# Tuning a minibinder against a Flavobacterium putative endonuclease

How do you cover a surface that mixes greasy side chains, exposed backbone and flexible charges? This site on a putative endonuclease from Flavobacterium spans both helices and strands, and a helical minibinder has to fit its nonpolar parts while supplying partners for the polar groups it takes out of water.

Target sequence: MEHITYILFSGIKNRYYIGFTSNLEERIIRHNQKSKGFTGNVNDWKVVYIEKHETKELAQQRELQIKSWKSRIKIQKLISKKD

Starting binder: SEEERRRRAYYVVKAFELFTEANHLVGSVQSELAAGRRLDPAYLRRAERLYREMRYVRSQLSPRKKYLFYKQLEFEMARLRRYIALLKKELRRQ

Folding the sequences together gives this model.
Amino acid sequence: MEHITYILFSGIKNRYYIGFTSNLEERIIRHNQKSKGFTGNVNDWKVVYIEKHETKELAQQRELQIKSWKSRIKIQKLISKKD
Amino acid sequence: SEEERRRRAYYVVKAFELFTEANHLVGSVQSELAAGRRLDPAYLRRAERLYREMRYVRSQLSPRKKYLFYKQLEFEMARLRRYIALLKKELRRQ
Repeated sequence: MEHITYILFSGIKNRYYIGFTSNLEERIIRHNQKSKGFTGNVNDWKVVYIEKHETKELAQQRELQIKSWKSRIKIQKLISKKD
Repeated sequence: SEEERRRRAYYVVKAFELFTEANHLVGSVQSELAAGRRLDPAYLRRAERLYREMRYVRSQLSPRKKYLFYKQLEFEMARLRRYIALLKKELRRQ
């Protein structure tokens, strides 16, 4: 079972969303089915970044770390970061 | 079936890994050009490999299902194909 930290982007909202899951496909479908949920009232969320982790706890810790940046610029650097 | 679900889940995750790698490729190329450095031909080879891998992932998924994921895969492949053309032009100019 893969544990994934992910970042979504909505062009309509021009915003990022950070989460973690053990079932990426189901989670992305759910994000885009909600018109008034946590991810807003749009259905154009797309995955722009993923990281795999060995445990749920590691994926969650990474999610919290990325959220703690409170920085659009740092998120953009992570998404387009040179290997 | 359970086997079909596992296969689809594998290729969906693989596709998102390829999207992430493509974003890193674009970021790396932009960094090189902003620094005034010549573009390494290896970037074109990397882009072409990513495109082939995306095409293979697409071929492994049922065309009858139109998930939001299918739309993103098609978008990302088209975007990367256009980017490959840009890389070819830049390499010829330098």

Nothing here has been assayed; all structures and effects on binding are computed predictions. Each mutant is compared with its parent, the best design at that point.

## R8W

The R8W mutant shows poorer predicted binding, so the parent stays. On the binder's first helix, R8 forms a salt bridge with target E25. Tryptophan cannot supply that charge, which is a plausible cause, although the mutant has no reliable pose to inspect.

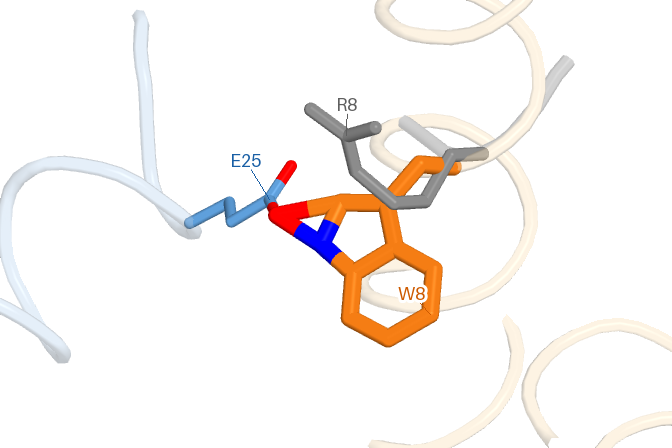
R8W beside target E25, with the old side chain gray, the new one orange and the target blue. The close-ups each come from a single predicted structure, whose polar contacts are dashed; the description keeps to bonds found in a majority of the models.

## K66S

If K66S is made, the binder is expected to bind better, and this mutant becomes the parent. K66, in a binder loop, has no steady target contact, while serine just grazes target E25. Elsewhere, binder R8 gains packing against target E25, and binder F69 against target I29. The shorter side chain may let these residues settle onto the target helix.

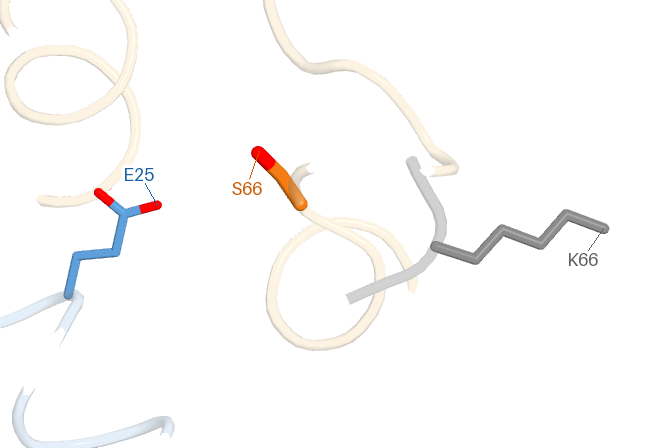
K66S near target E25, with the old binder laid onto the new pose.

## H24I

Introducing H24I sharply lowers predicted affinity. H24, on the binder's first helix, hydrogen-bonds to the backbone of target L78 and rests against target S80 and K81. The mutant cannot be placed with confidence. A branched aliphatic side chain may be a poor substitute for a flat ring on this fairly polar patch, and histidine stays.

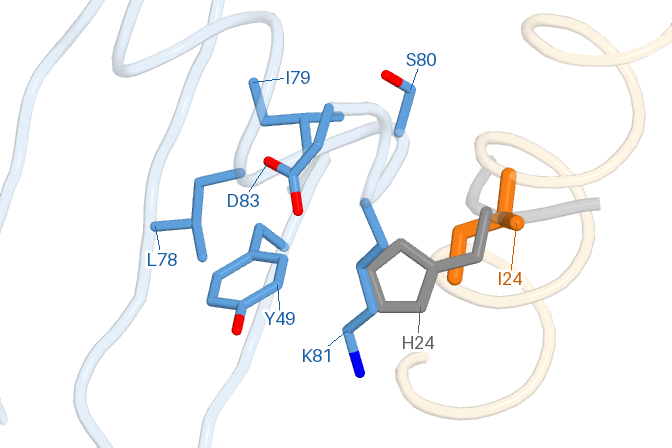
H24I with target Y49, L78, I79, S80, K81 and D83.

## T20R

The binder with T20R is a far weaker predicted hit than the parent. T20, on the binder's first helix, lies against target Y49 and hydrogen-bonds to the backbone of target I50. No dependable pose emerges with arginine, which is probably too long to make that close approach to the strand.

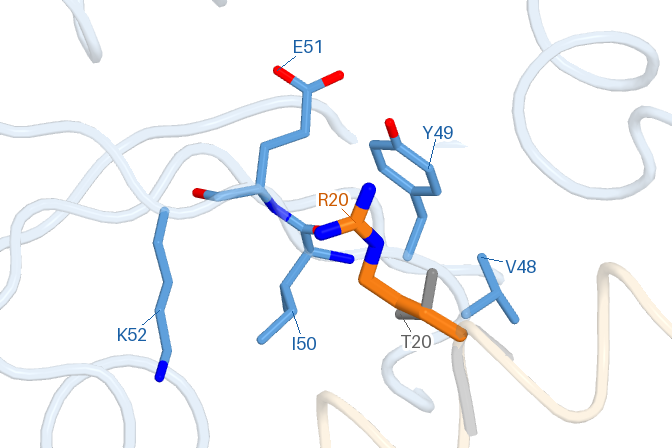
T20R laid onto the parent's pose, with target V48, Y49, I50, E51 and K52.

## V13D

V13D: a much worse binder, by prediction. The valine, also on the binder's first helix, makes a hydrophobic contact with target I4. The mutant's placement is uncertain, but pressing a carboxylate against isoleucine would likely cost hydration and return little.

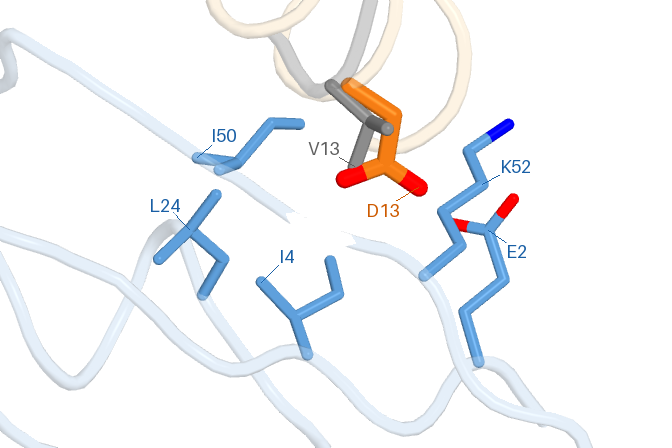
V13D laid onto the parent's pose, with target E2, I4, L24, I50 and K52.

## F16W

The F16W mutant shows far poorer modelled binding and is dropped. F16 projects from the binder's first helix into a nonpolar patch of target L24, I28, V47 and I50. Tryptophan is hydrophobic too, yet gives no convincing bound structure, suggesting that there is no room for the larger ring.

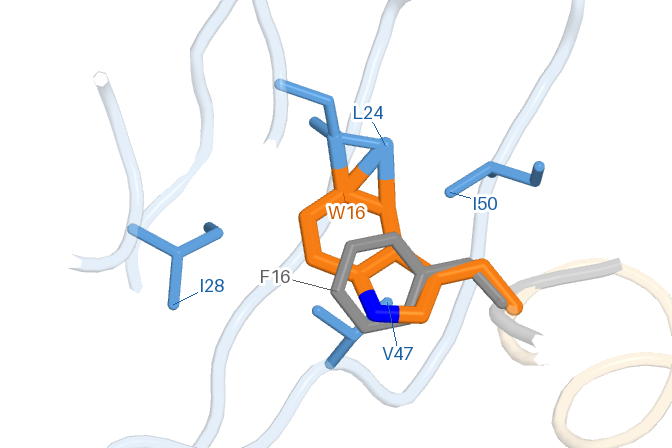
F16W with target L24, I28, V47 and I50.

## R46K

With R46K, the binder is expected to bind about equally well, and the parent is kept. R46, on the binder's second helix, pairs with target D83 in the starting design but has no persistent contact in the current parent. Lysine has none either, which fits a neutral exchange of positive charges.

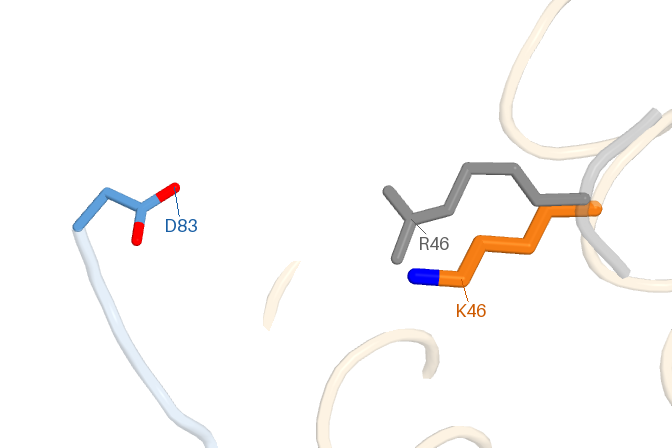
Binder mutation R46K with target D83.

## A9S

Introducing A9S leaves predicted affinity about where it was. At this position on the binder's first helix, alanine and serine both only brush target E25. The added hydroxyl seems to find nothing useful to do, and it is not carried forward.

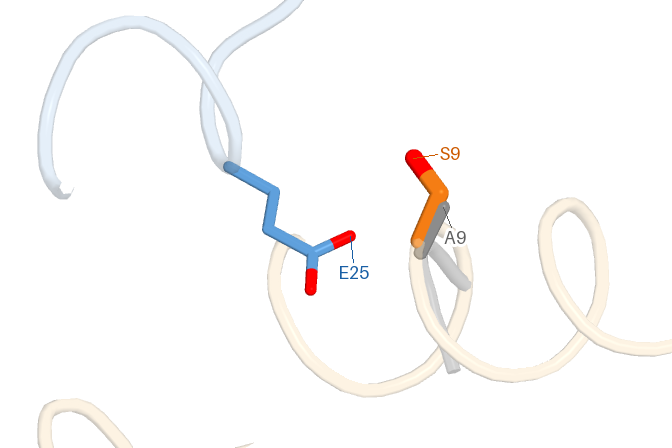
A9S beside target E25.

## F75E/K89R

The binder with F75E/K89R is a stronger predicted hit and becomes the parent. Both positions are on its third helix. F75 hardly reaches target K46, whereas E75 forms a salt bridge with it; binder position 89 makes no steady contact as lysine or arginine. The new charge pair is a reasonable explanation, but neither mutation is tested alone, so the gain belongs to the two together.

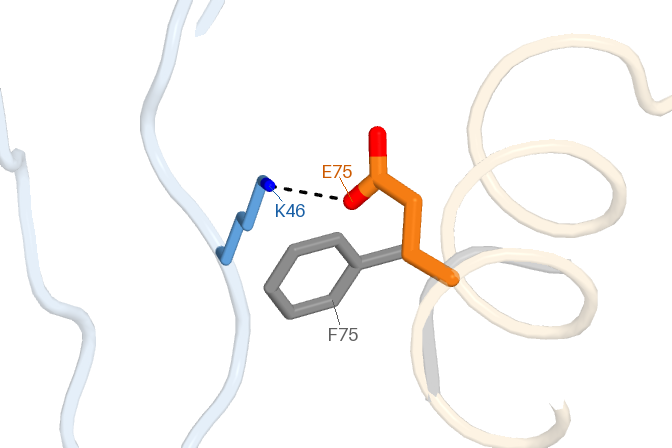
F75E with target K46.

## N23H/F69Y

N23H/F69Y: a much worse binder in the prediction, so neither mutation is kept. On the binder's first helix, H23 preserves the asparagine's hydrogen bond to the target V48 backbone and its contact with target I79, and adds packing against V48.

On the binder's third helix, F69 touches target E25, I28 and I29, but Y69 retains only E25. Binder L68 also loses target I28. The tyrosine hydroxyl may disturb this nonpolar packing, though the histidine could share the blame.

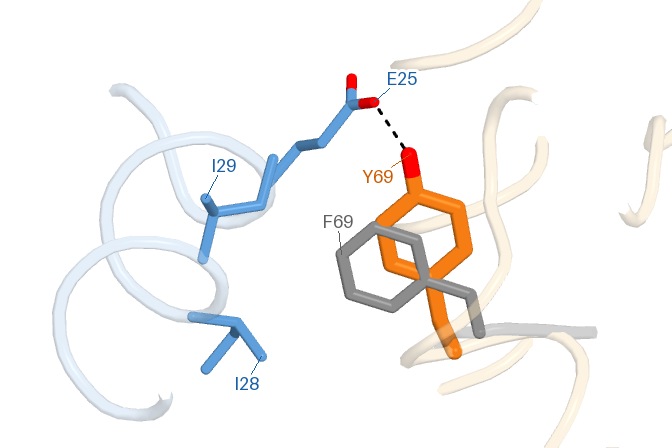
F69Y with target E25, I28 and I29.

## F16A

The F16A mutant shows far better predicted binding and takes over as parent. Of the phenylalanine's contacts with target L24, I28, V47 and I50, alanine keeps only I50. Around it, however, binder V12 gains target L24, binder F19 gains target V47, and binder S66 hydrogen-bonds to target E25. Packing is lost between binder R8 and target E25, and between binder F69 and target I29.

My reading is that the ring props the surfaces apart, and removing it lets its neighbours seat better. That also fits F16W, and shows why a residue's own contacts can be a poor guide to its value.

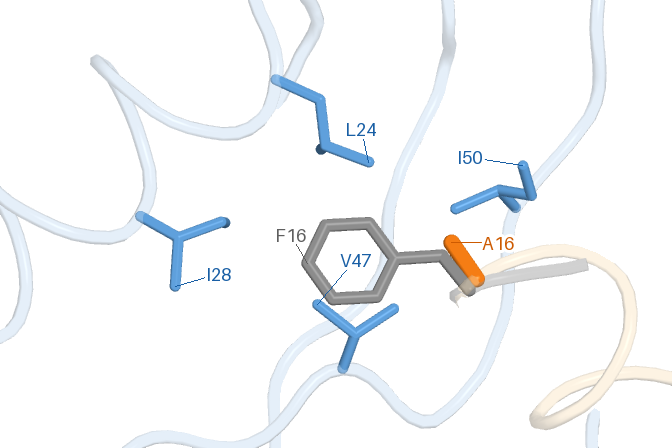
F16A with target L24, I28, V47 and I50.

## A16E

If A16E is made, the binder is predicted to bind far worse, so alanine stays. Binder A16 sits against target I50, while the glutamate mutant has no trustworthy pose. Glutamate likely brings back bulk and also buries a charge in the nonpolar patch.

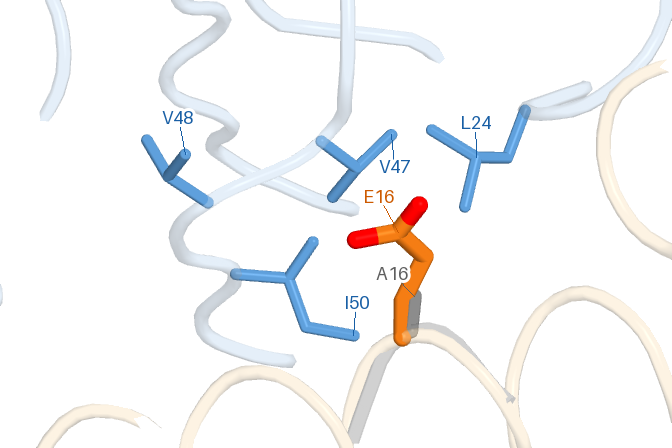
A16E laid onto the parent's pose, with target L24, V47, V48 and I50.

## E17D

Introducing E17D roughly preserves computed affinity, and the parent stands. E17, on the binder's first helix, leans on target I50 and K52 and forms a salt bridge with the lysine. The shorter aspartate scarcely reaches either, and binder F19 loses target V47. The salt bridge may be worth little, as is common for charge pairs open to water.

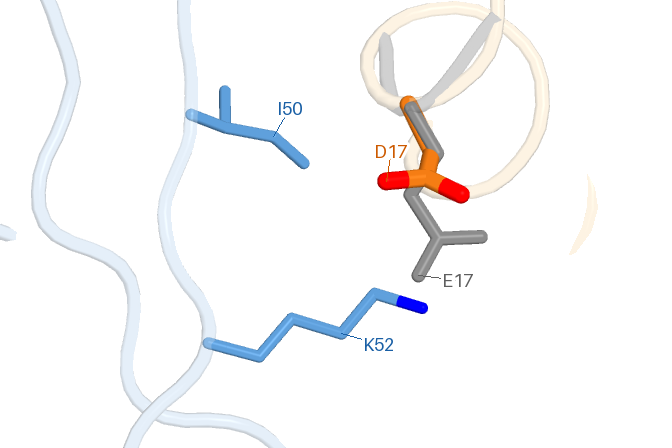
E17D with target I50 and K52.

## H24Y

The binder with H24Y is predicted to be a comparable hit and does not replace the parent. Tyrosine gives up the histidine's hydrogen bond to the target L78 backbone but still lies against target S80 and K81. Taken with H24I, this suggests that a flat ring matters more here than that particular bond.

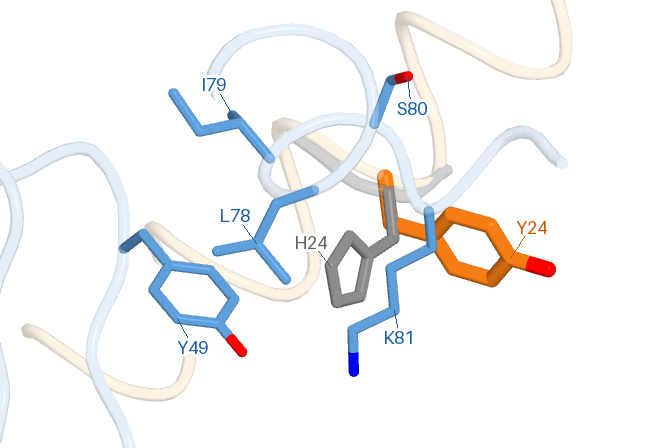
H24Y with target Y49, L78, I79, S80 and K81.

## G27A/E75M

G27A/E75M: essentially no change in predicted binding, and the pair is not kept. On the binder's first helix, A27 packs against target S80, which glycine only skims. Binder S31 gains contact with target K82, and binder R46 forms a salt bridge with target D83. Meanwhile, binder M75 loses the glutamate's bridge to target K46 and finds no steady replacement. Gains and losses may cancel, or both may be small.

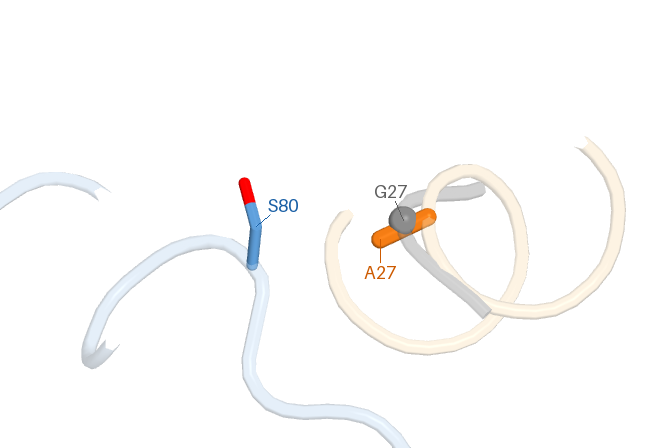
G27A beside target S80.

## E17W

The E17W mutant shows about the same modelled binding, leaving the parent in place. Tryptophan keeps the contact with target I50 but loses the glutamate's packing and salt bridge with target K52, and binder F19 again loses target V47. As with E17D, the position appears tolerant, in contrast to its neighbour at 16.

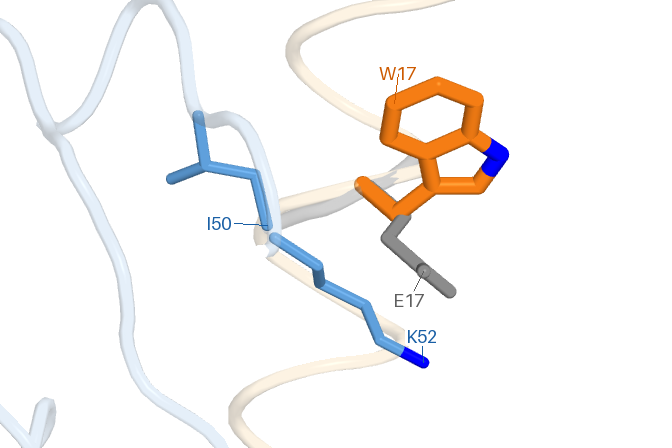
E17W with target I50 and K52.

## What this target wants from a binder

The best design overall carries F16A/K66S/F75E/K89R. It is predicted to bind far better than the start, with a confidently modelled interface.

Final binder: SEEERRRRAYYVVKAAELFTEANHLVGSVQSELAAGRRLDPAYLRRAERLYREMRYVRSQLSPRKSYLFYKQLEEEMARLRRYIALLKRELRRQ

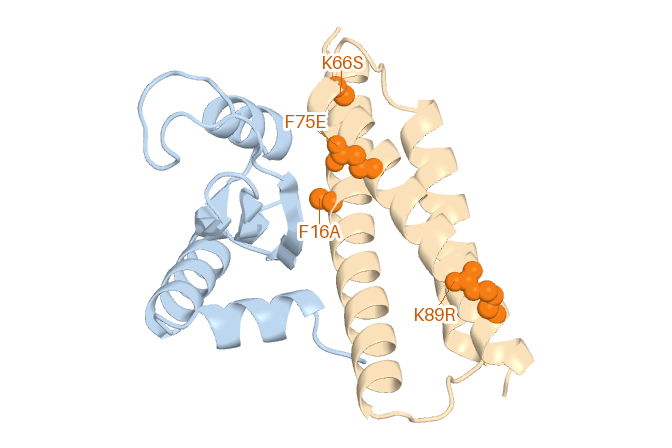
The final complex, with the target pale blue, the binder pale orange and side chains that differ from the start as orange spheres.

The predictions favor a first helix that fits closely against the target's nonpolar patch and strand. That means a small, nonpolar alanine at binder position 16, with V12, V13 and F19 supplying hydrophobic contacts around it. Binder T20, N23 and Q72 hydrogen-bond to the target's strand backbone, and binder L68 and F69 cover the target helix around I28. Binder position 24 does well with a ring, either histidine or tyrosine.

For the target's charges, the favored design offers R8 and a small S66 to target E25, and E75 to target K46, although that glutamate's contribution is never isolated. Binder positions 9, 17 and 46 tolerate the substitutions tried.

In the binder, the predictions argue against bulk at 16, acidic residues at 13 or 16, arginine at 20, isoleucine at 24, tryptophan at 8, and the N23H/F69Y combination.